# Residue replacements in a minibinder against a Citrobacter prophage protein

The target was a prophage protein from Citrobacter.

Target sequence: MDEKVMNERITPQRIRQKLAWLEAQPQTADSQFWLLLLREYLSLTDNREAIRLPACSSSPVCEIEAGYAAGVSYCREAIRRAGYPIEGDE

Starting binder sequence: SNRSREEAMERLLLRMTRRGYDAMASSGSPALRAMANALSFTERDIRLVESGTMSLAEFWDRTP

A model of the two together, with the target as the first chain:
Amino acid sequence: MDEKVMNERITPQRIRQKLAWLEAQPQTADSQFWLLLLREYLSLTDNREAIRLPACSSSPVCEIEAGYAAGVSYCREAIRRAGYPIEGDE
Amino acid sequence: SNRSREEAMERLLLRMTRRGYDAMASSGSPALRAMANALSFTERDIRLVESGTMSLAEFWDRTP
Repeated sequence: MDEKVMNERITPQRIRQKLAWLEAQPQTADSQFWLLLLREYLSLTDNREAIRLPACSSSPVCEIEAGYAAGVSYCREAIRRAGYPIEGDE
Repeated sequence: SNRSREEAMERLLLRMTRRGYDAMASSGSPALRAMANALSFTERDIRLVESGTMSLAEFWDRTP
């Protein structure tokens, strides 16, 4: 049985649980930061679908997303090394 | 190996955390800079995770 303390590792399941909890909370600086980050993280690493990079607009939320996007090319290489498919590869 | 893949994914999450924080803290928007200052964590907390002094899981447990 795997009932021991498995919560120390950050797993996709734990991330989805935190995301659901954050979506139920009032919007704060923290909740906005983590919601945007975790949604992008799951988009990059989840499912069989190729990872899609979002386009930015001029809103303050877009500036946060642009920060994540600027890190995405670095992270794209790490994702490729982990063996996940990326749209446009192949 | 599984450990190498899991380490890469946690490094990805940490890198995105650093980049998102820097985008807010260095934004030309006063509203985004104020939002960065209102976070429950600081750049120092991110440095502790990057150095291995604090685990990413501990960092998550300290923030909402």

All structures and binding changes were predicted by a computational model, not measured.

## Round 1: arginine 19 to isoleucine, phenylalanine 41 to leucine

Binder Arg19, in helix 1, had no stable target contact, while loop residue Phe41 lay against target Phe33 and Trp34. Applied to the starting baseline, the replacements were predicted to disfavor binding strongly and were discarded. No reliable bound structure emerged. Leucine may have fitted the aromatic patch poorly, although neither replacement was tested alone.

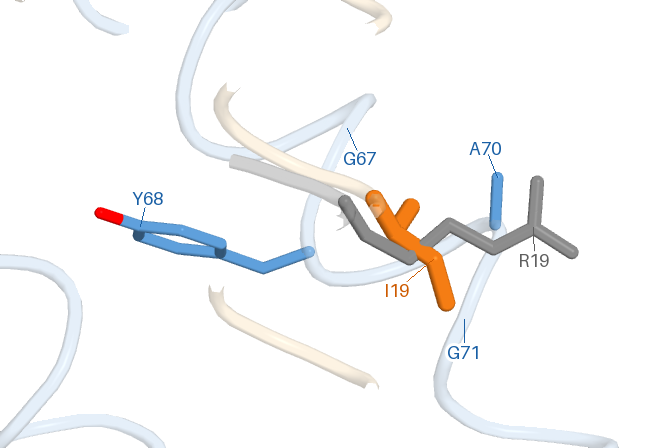
Arginine 19 to isoleucine on the baseline pose, with the old side chain gray, the new one orange, and target Gly67, Tyr68, Ala70 and Gly71 blue. In every panel, a dashed line is a polar contact in that particular model; the description keeps to bonds found in a majority of the models.

## Round 2: leucine 12 to arginine, glycine 20 to arginine

In binder helix 1, Leu12 rested on target Tyr41, and Gly20 grazed target Phe33 and Tyr68. The pair was predicted to enhance affinity and became the baseline.

The binder shifted, with Arg12 still on target Tyr41. Arg20 lay along target Phe33, Leu36 and Leu37, hydrogen-bonded to the Leu36 backbone and formed a salt bridge with target Glu40. Arginine's long stem and charged tip plausibly suited this nonpolar surface bordered by an acid, though its contribution was not isolated.

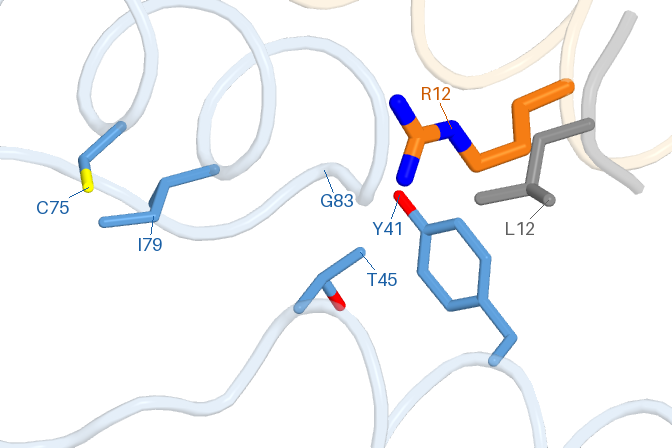
Leucine 12 to arginine, near target Tyr41 and Thr45.

## Round 3: phenylalanine 41 to tyrosine

Binder loop residue Phe41 contacted target Phe33 and Trp34. With tyrosine there, the binder fell far short of the baseline in predicted binding and was dropped.

Tyr41 kept both partners, while binder Arg20 lost its hydrogen bond to target Leu36. These contacts hardly explained so large a decline; burying the polar hydroxyl may have been costly.

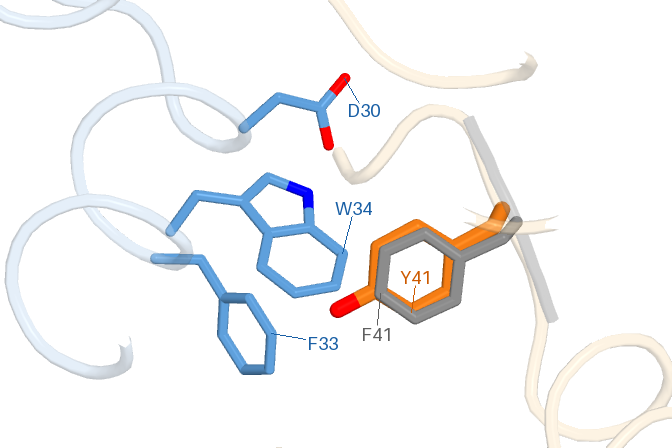
Phenylalanine 41 to tyrosine, beside target Asp30, Phe33 and Trp34.

## Round 4: tryptophan 60 to serine

Trp60, in binder helix 4, sat among target Ile10, Ile15, Lys18, Trp34 and Leu38. Put simply, serine made the modelled binder stick far less tightly, and the baseline stood. The variant could not be placed confidently, probably because a small polar side chain left this largely hydrophobic pocket empty.

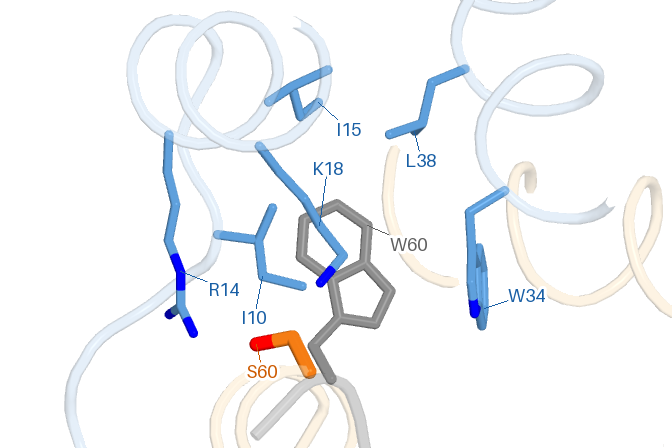
Tryptophan 60 to serine on the baseline pose, with target Ile15, Trp34 and Leu38.

## Round 5: leucine 39 to methionine, serine 55 to tyrosine

In the binder's loops, Leu39 touched target Ala29, Asp30 and Phe33, and Ser55 had no consistent partner. Predictions indicated that binding would be compromised if both were replaced, so neither change was kept.

Met39 retained leucine's partners and Tyr55 reached target Met6, but binder Met9 lost target Ile10 and Ile15. Disturbed helix 1 packing may have outweighed the added contact.

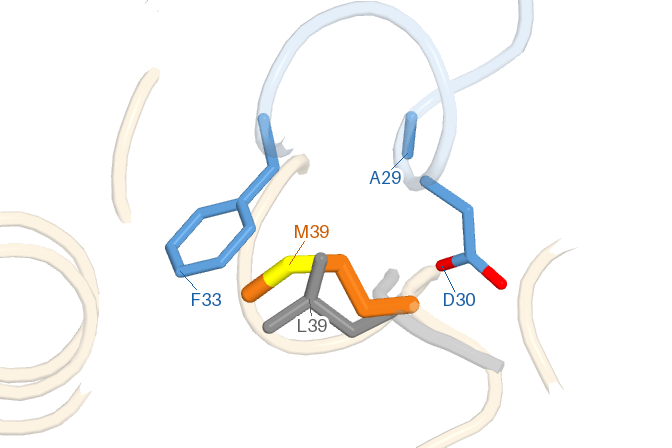
Leucine 39 to methionine, against target Ala29, Asp30 and Phe33.

## Round 6: serine 40 to asparagine, phenylalanine 41 to asparagine

Binder loop residue Ser40 hydrogen-bonded to target Asp30 through both backbone and side chain, and Phe41 met target Phe33 and Trp34. Computationally, the variant bound much less favorably than the baseline and was set aside. Its position was uncertain. Losing the ring, disrupting the hydrogen bonds, or both could have been responsible.

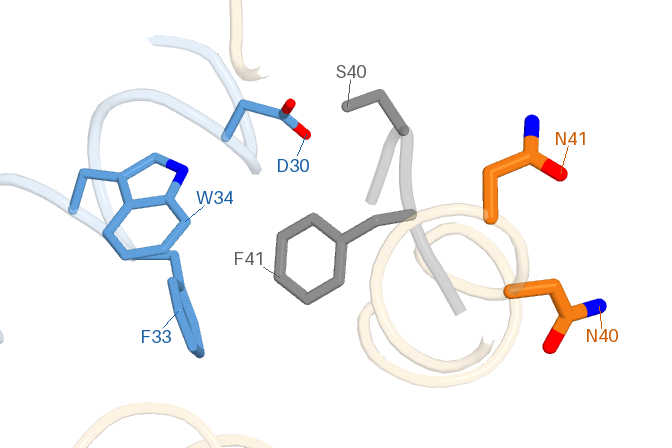
Serine 40 and phenylalanine 41 to asparagine on the baseline pose, with target Asp30, Phe33 and Trp34.

## Round 7: arginine 5 to glutamine, glutamate 6 to arginine

In binder helix 1, Arg5 brushed target Glu90, and Glu6 skimmed target Arg9, Ile10 and Thr11. Applied to the baseline, the replacements were binding-neutral in the model and were not adopted. Neither new residue made a lasting contact, and the old ones had apparently contributed little in this design.

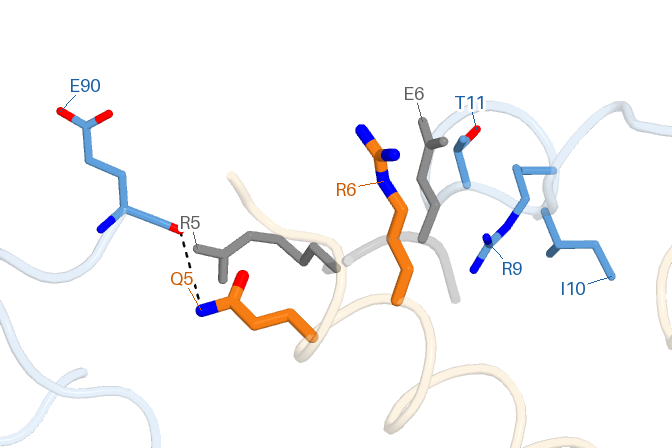
Arginine 5 to glutamine and glutamate 6 to arginine, near target Arg9 and Glu90.

## Round 8: methionine 16 to valine

Met16, in binder helix 1, spanned target Leu37, Glu40 and Tyr41. Compared with the baseline, valine was predicted to reduce affinity, so methionine stayed. Val16 kept only target Leu37, suggesting that a short, branched side chain could not reach across this stretch of the target helix.

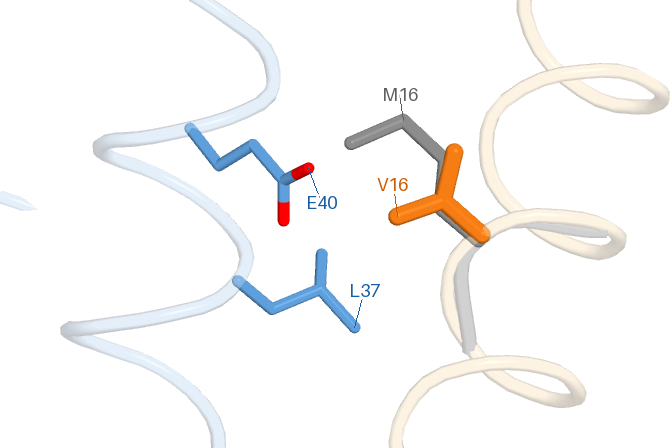
Methionine 16 to valine, with the old binder overlaid on the new pose near target Leu37 and Glu40.

## Round 9: leucine 56 to methionine, threonine 63 to serine

Leu56, in binder helix 4, leaned on target Ile10, while loop residue Thr63 lightly touched target Lys18, Asp30 and Trp34. The binder carrying both replacements outperformed the baseline in predicted binding and succeeded it.

Met56 only grazed target Ile10, which binder Leu13 now contacted. Ser63 hydrogen-bonded to target Lys18 and settled against Trp34. Shedding threonine's methyl group may have let the hydroxyl approach the lysine, but the gain belonged to the pair.

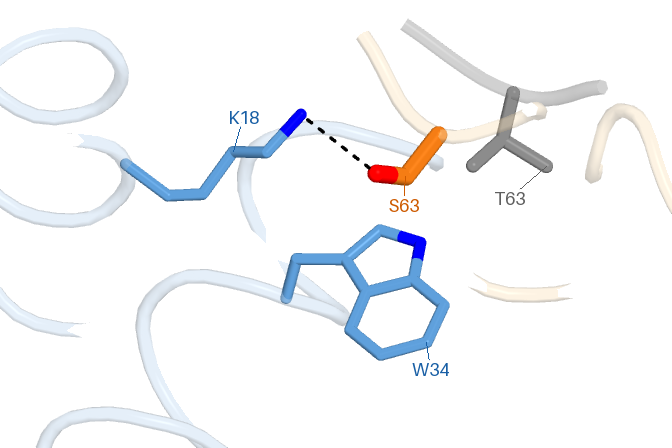
Threonine 63 to serine, with the old binder overlaid on the new pose near target Lys18 and Trp34.

## Round 10: methionine 9 to isoleucine

Met9, in binder helix 1, contacted target Ile10, Thr11, Pro12 and Tyr41. In short, isoleucine was predicted to make the binder stick more tightly, and it was carried forward.

Ile9 kept only target Pro12. However, binder Ser4 gained a hydrogen bond to target Glu77, binder Arg11 gained one to the target Arg81 backbone, and binder Ala57 met target Asn7. The more compact side chain perhaps allowed the rest of the binder to seat better.

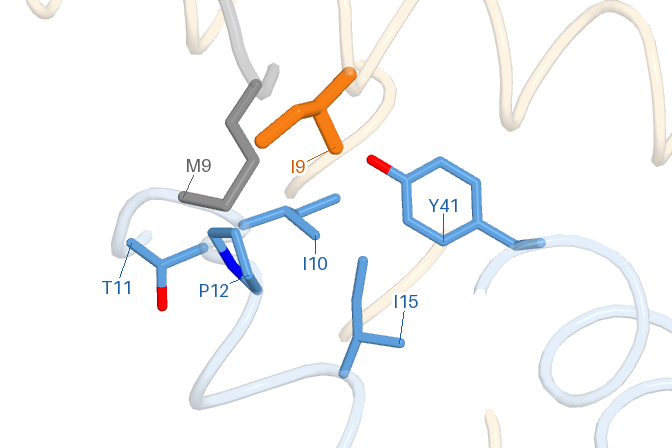
Methionine 9 to isoleucine, near target Ile10, Pro12 and Tyr41.

## Round 11: tryptophan 60 to glutamine, proline 64 to phenylalanine

Binder Trp60 filled its pocket, now including target Arg14. The binder's terminal Pro64 touched target Trp21 and Asp30, and its backbone hydrogen-bonded to target Lys18. With both replaced, binding was expected to be severely compromised, and the baseline was retained.

No dependable complex was obtained. As with serine, a polar residue at position 60 probably suited the pocket poorly, although bulky Phe64 may also have interfered.

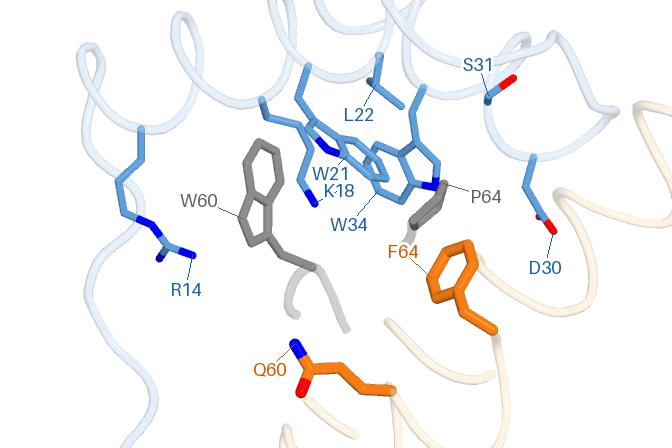
Tryptophan 60 to glutamine and proline 64 to phenylalanine on the baseline pose, with target Lys18, Trp21 and Trp34.

## Round 12: leucine 13 to lysine

Leu13, in binder helix 1, lay against target Ile10 and Tyr41. Computationally, the lysine variant bound very unfavorably compared with the baseline and was rejected. It had no well-defined placement, plausibly because lysine brought an unpaired charge into a nonpolar part of the interface.

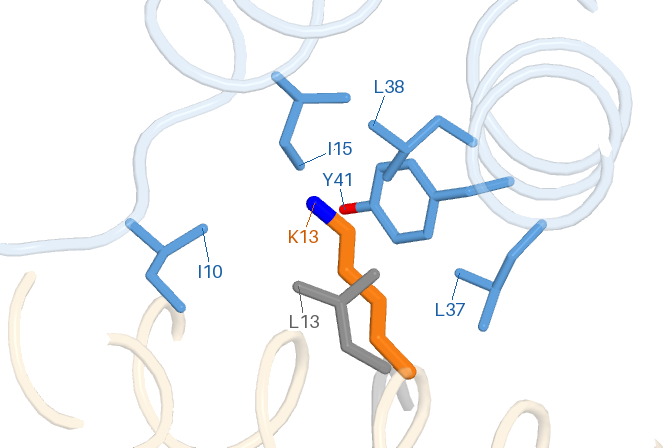
Leucine 13 to lysine on the baseline pose, with target Ile10, Leu37 and Tyr41.

## Round 13: threonine 17 to leucine, tryptophan 60 to phenylalanine

Thr17, in binder helix 1, touched target Phe33, and binder Trp60 occupied the pocket beside target Trp34. Applied together, the replacements were predicted to be binding-neutral and were not retained.

Leu17 added target Leu37, and Phe60 kept all of tryptophan's partners. A smaller aromatic ring seemed sufficient, though this round could not exclude compensation by Leu17.

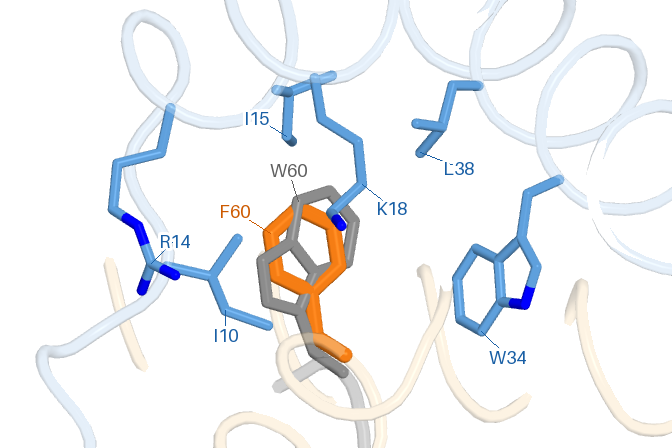
Tryptophan 60 to phenylalanine, among target Ile10, Ile15, Trp34 and Leu38.

## Round 14: methionine 35 to asparagine, alanine 57 to methionine

Met35, in binder helix 2, skimmed target Ala29 and Gln32, while Ala57, in binder helix 4, contacted target Asn7. The pair was predicted to preserve affinity, leaving the baseline unchanged. Asn35 grazed target Ala29 and Met57 rested on target Arg9, consistent with tolerant positions at the rim of the interface.

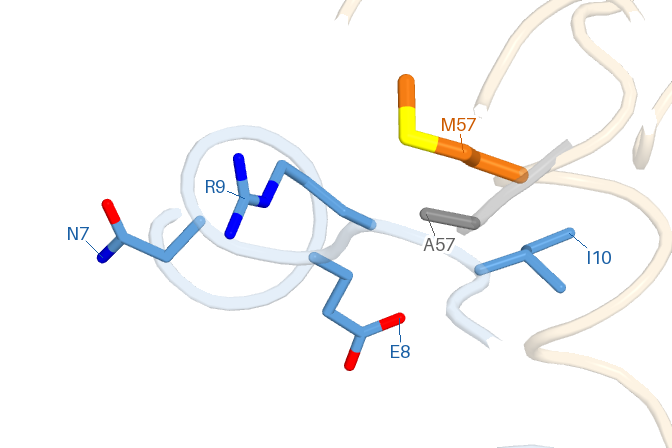
Alanine 57 to methionine, near target Asn7, Glu8 and Arg9.

## Round 15: glutamate 10 to tyrosine, arginine 11 to glutamine

In binder helix 1, Glu10 brushed target Ile10, and Arg11 hydrogen-bonded to the target Arg81 backbone. The binder carrying both replacements greatly underperformed the baseline in modelled binding and was discarded.

Neither new residue held a target contact, and the bond between binder Ser4 and target Glu77 also vanished. The start of helix 1 may have lost its polar anchoring through either replacement.

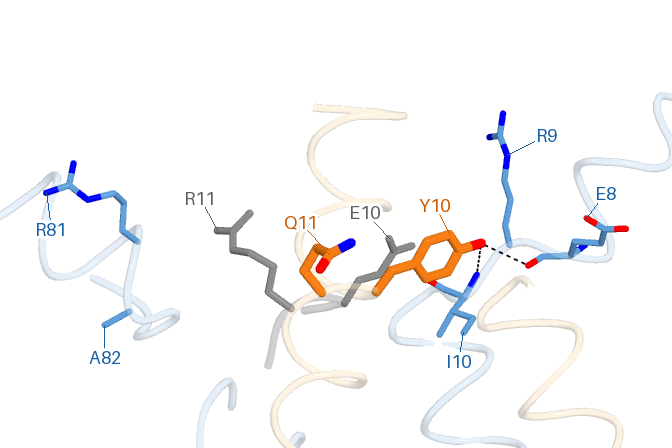
Glutamate 10 to tyrosine and arginine 11 to glutamine, near target Ile10 and Arg81.

## Round 16: glutamate 6 to arginine, tryptophan 60 to leucine

In this baseline, binder Glu6 formed a salt bridge with target Arg9, and binder Trp60 filled its pocket. Simply put, the replacements made the modelled binder stick less tightly, and both were dropped.

Arg6 merely grazed target Glu8. Leu60 packed only against target Trp34, with a backbone hydrogen bond to target Lys18. The lost salt bridge and an underfilled pocket were both plausible causes.

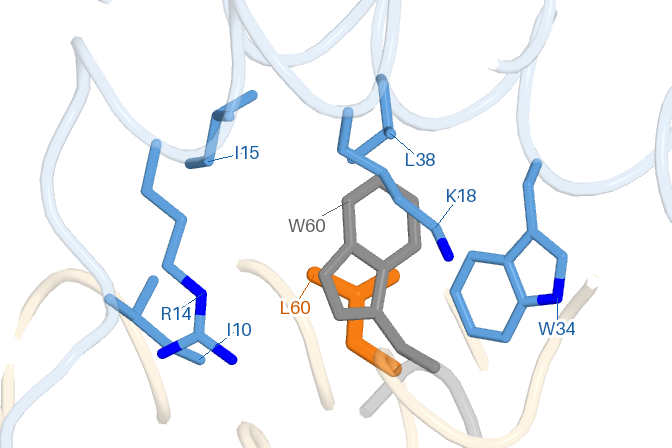
Tryptophan 60 to leucine, with target Ile15, Lys18 and Trp34.

## Round 17: glutamate 6 to arginine, glutamate 58 to leucine

Binder Glu6 paired with target Arg9, while Glu58, in binder helix 4, scarcely reached target Asn7. If both were replaced, the model indicated, binding would be greatly compromised, so the baseline stood.

No trustworthy pose resulted. Repulsion from target Arg9 was possible, but Arg6 had been tolerated in round 7, suggesting that the changed baseline or Leu58 also mattered.

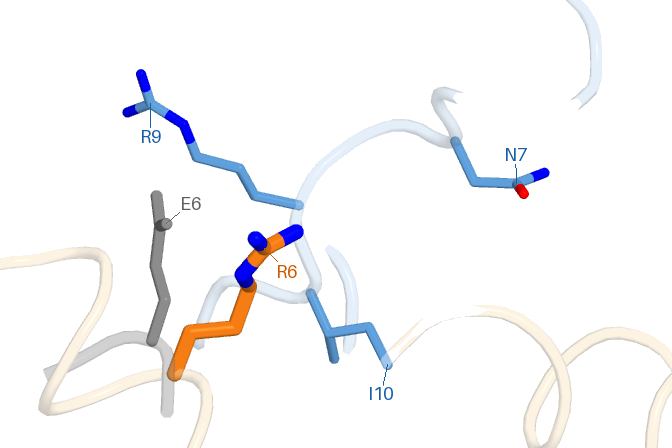
Glutamate 6 to arginine on the baseline pose, with target Asn7, Arg9 and Ile10.

## Round 18: threonine 17 to leucine

Thr17, in binder helix 1, rested on target Phe33. Computationally, the leucine variant bound comparably to the baseline and was not adopted. Leu17 kept target Phe33 and again added Leu37 without evident benefit, suggesting that Phe60 had been tolerated in its own right in round 13.

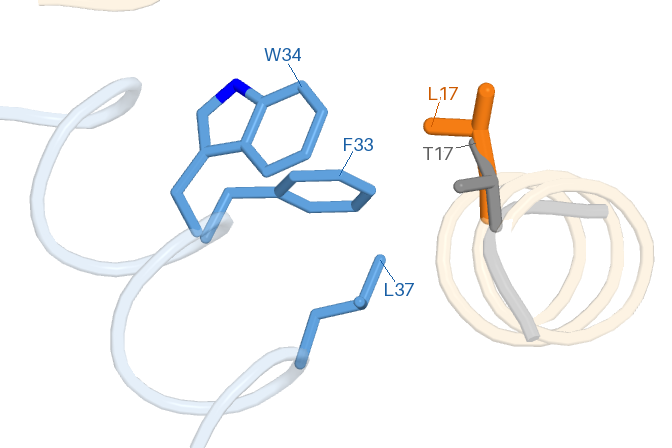
Threonine 17 to leucine, beside target Phe33, Trp34 and Leu37.

## The final design and the target's preferences

The best design combined leucine 12 to arginine, glycine 20 to arginine, leucine 56 to methionine, threonine 63 to serine and methionine 9 to isoleucine. It had a confidently modelled interface and was predicted to bind far better than the starting binder.

Final binder sequence: SNRSREEAIERRLLRMTRRRYDAMASSGSPALRAMANALSFTERDIRLVESGTMSMAEFWDRSP

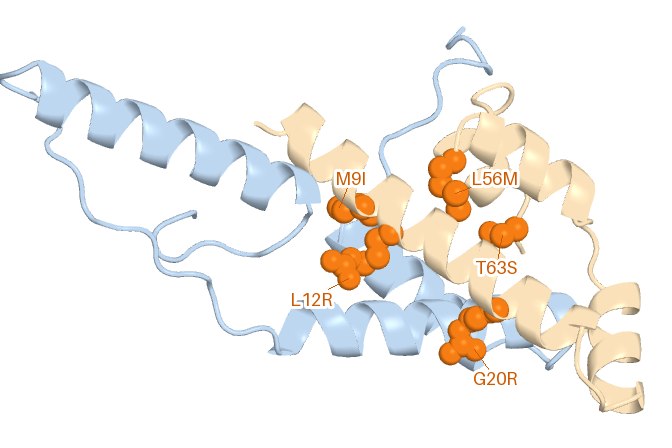
The final complex, with the target pale blue, the binder pale orange and side chains that differ from the start as orange spheres.

The predictions favored a hydrophobic core: an aromatic ring at binder position 60 in the pocket beside target Trp34, phenylalanine at 41 against target Phe33, leucine at 13 on target Ile10 and Tyr41, and a long methionine at 16 across target Leu37 and Tyr41. At binder position 9, compact isoleucine was preferred to methionine.

Around this core, the favored design paired binder Arg20 with target Glu40, Ser40 with target Asp30, Ser63 with target Lys18, Glu6 with target Arg9, and Arg11 with the target Arg81 backbone, although these positions were only changed in pairs.

The predictions argued against polar residues at binder position 60, lysine at 13, valine at 16, and even an added hydroxyl at 41. Extra contacts alone did not reliably improve predicted binding.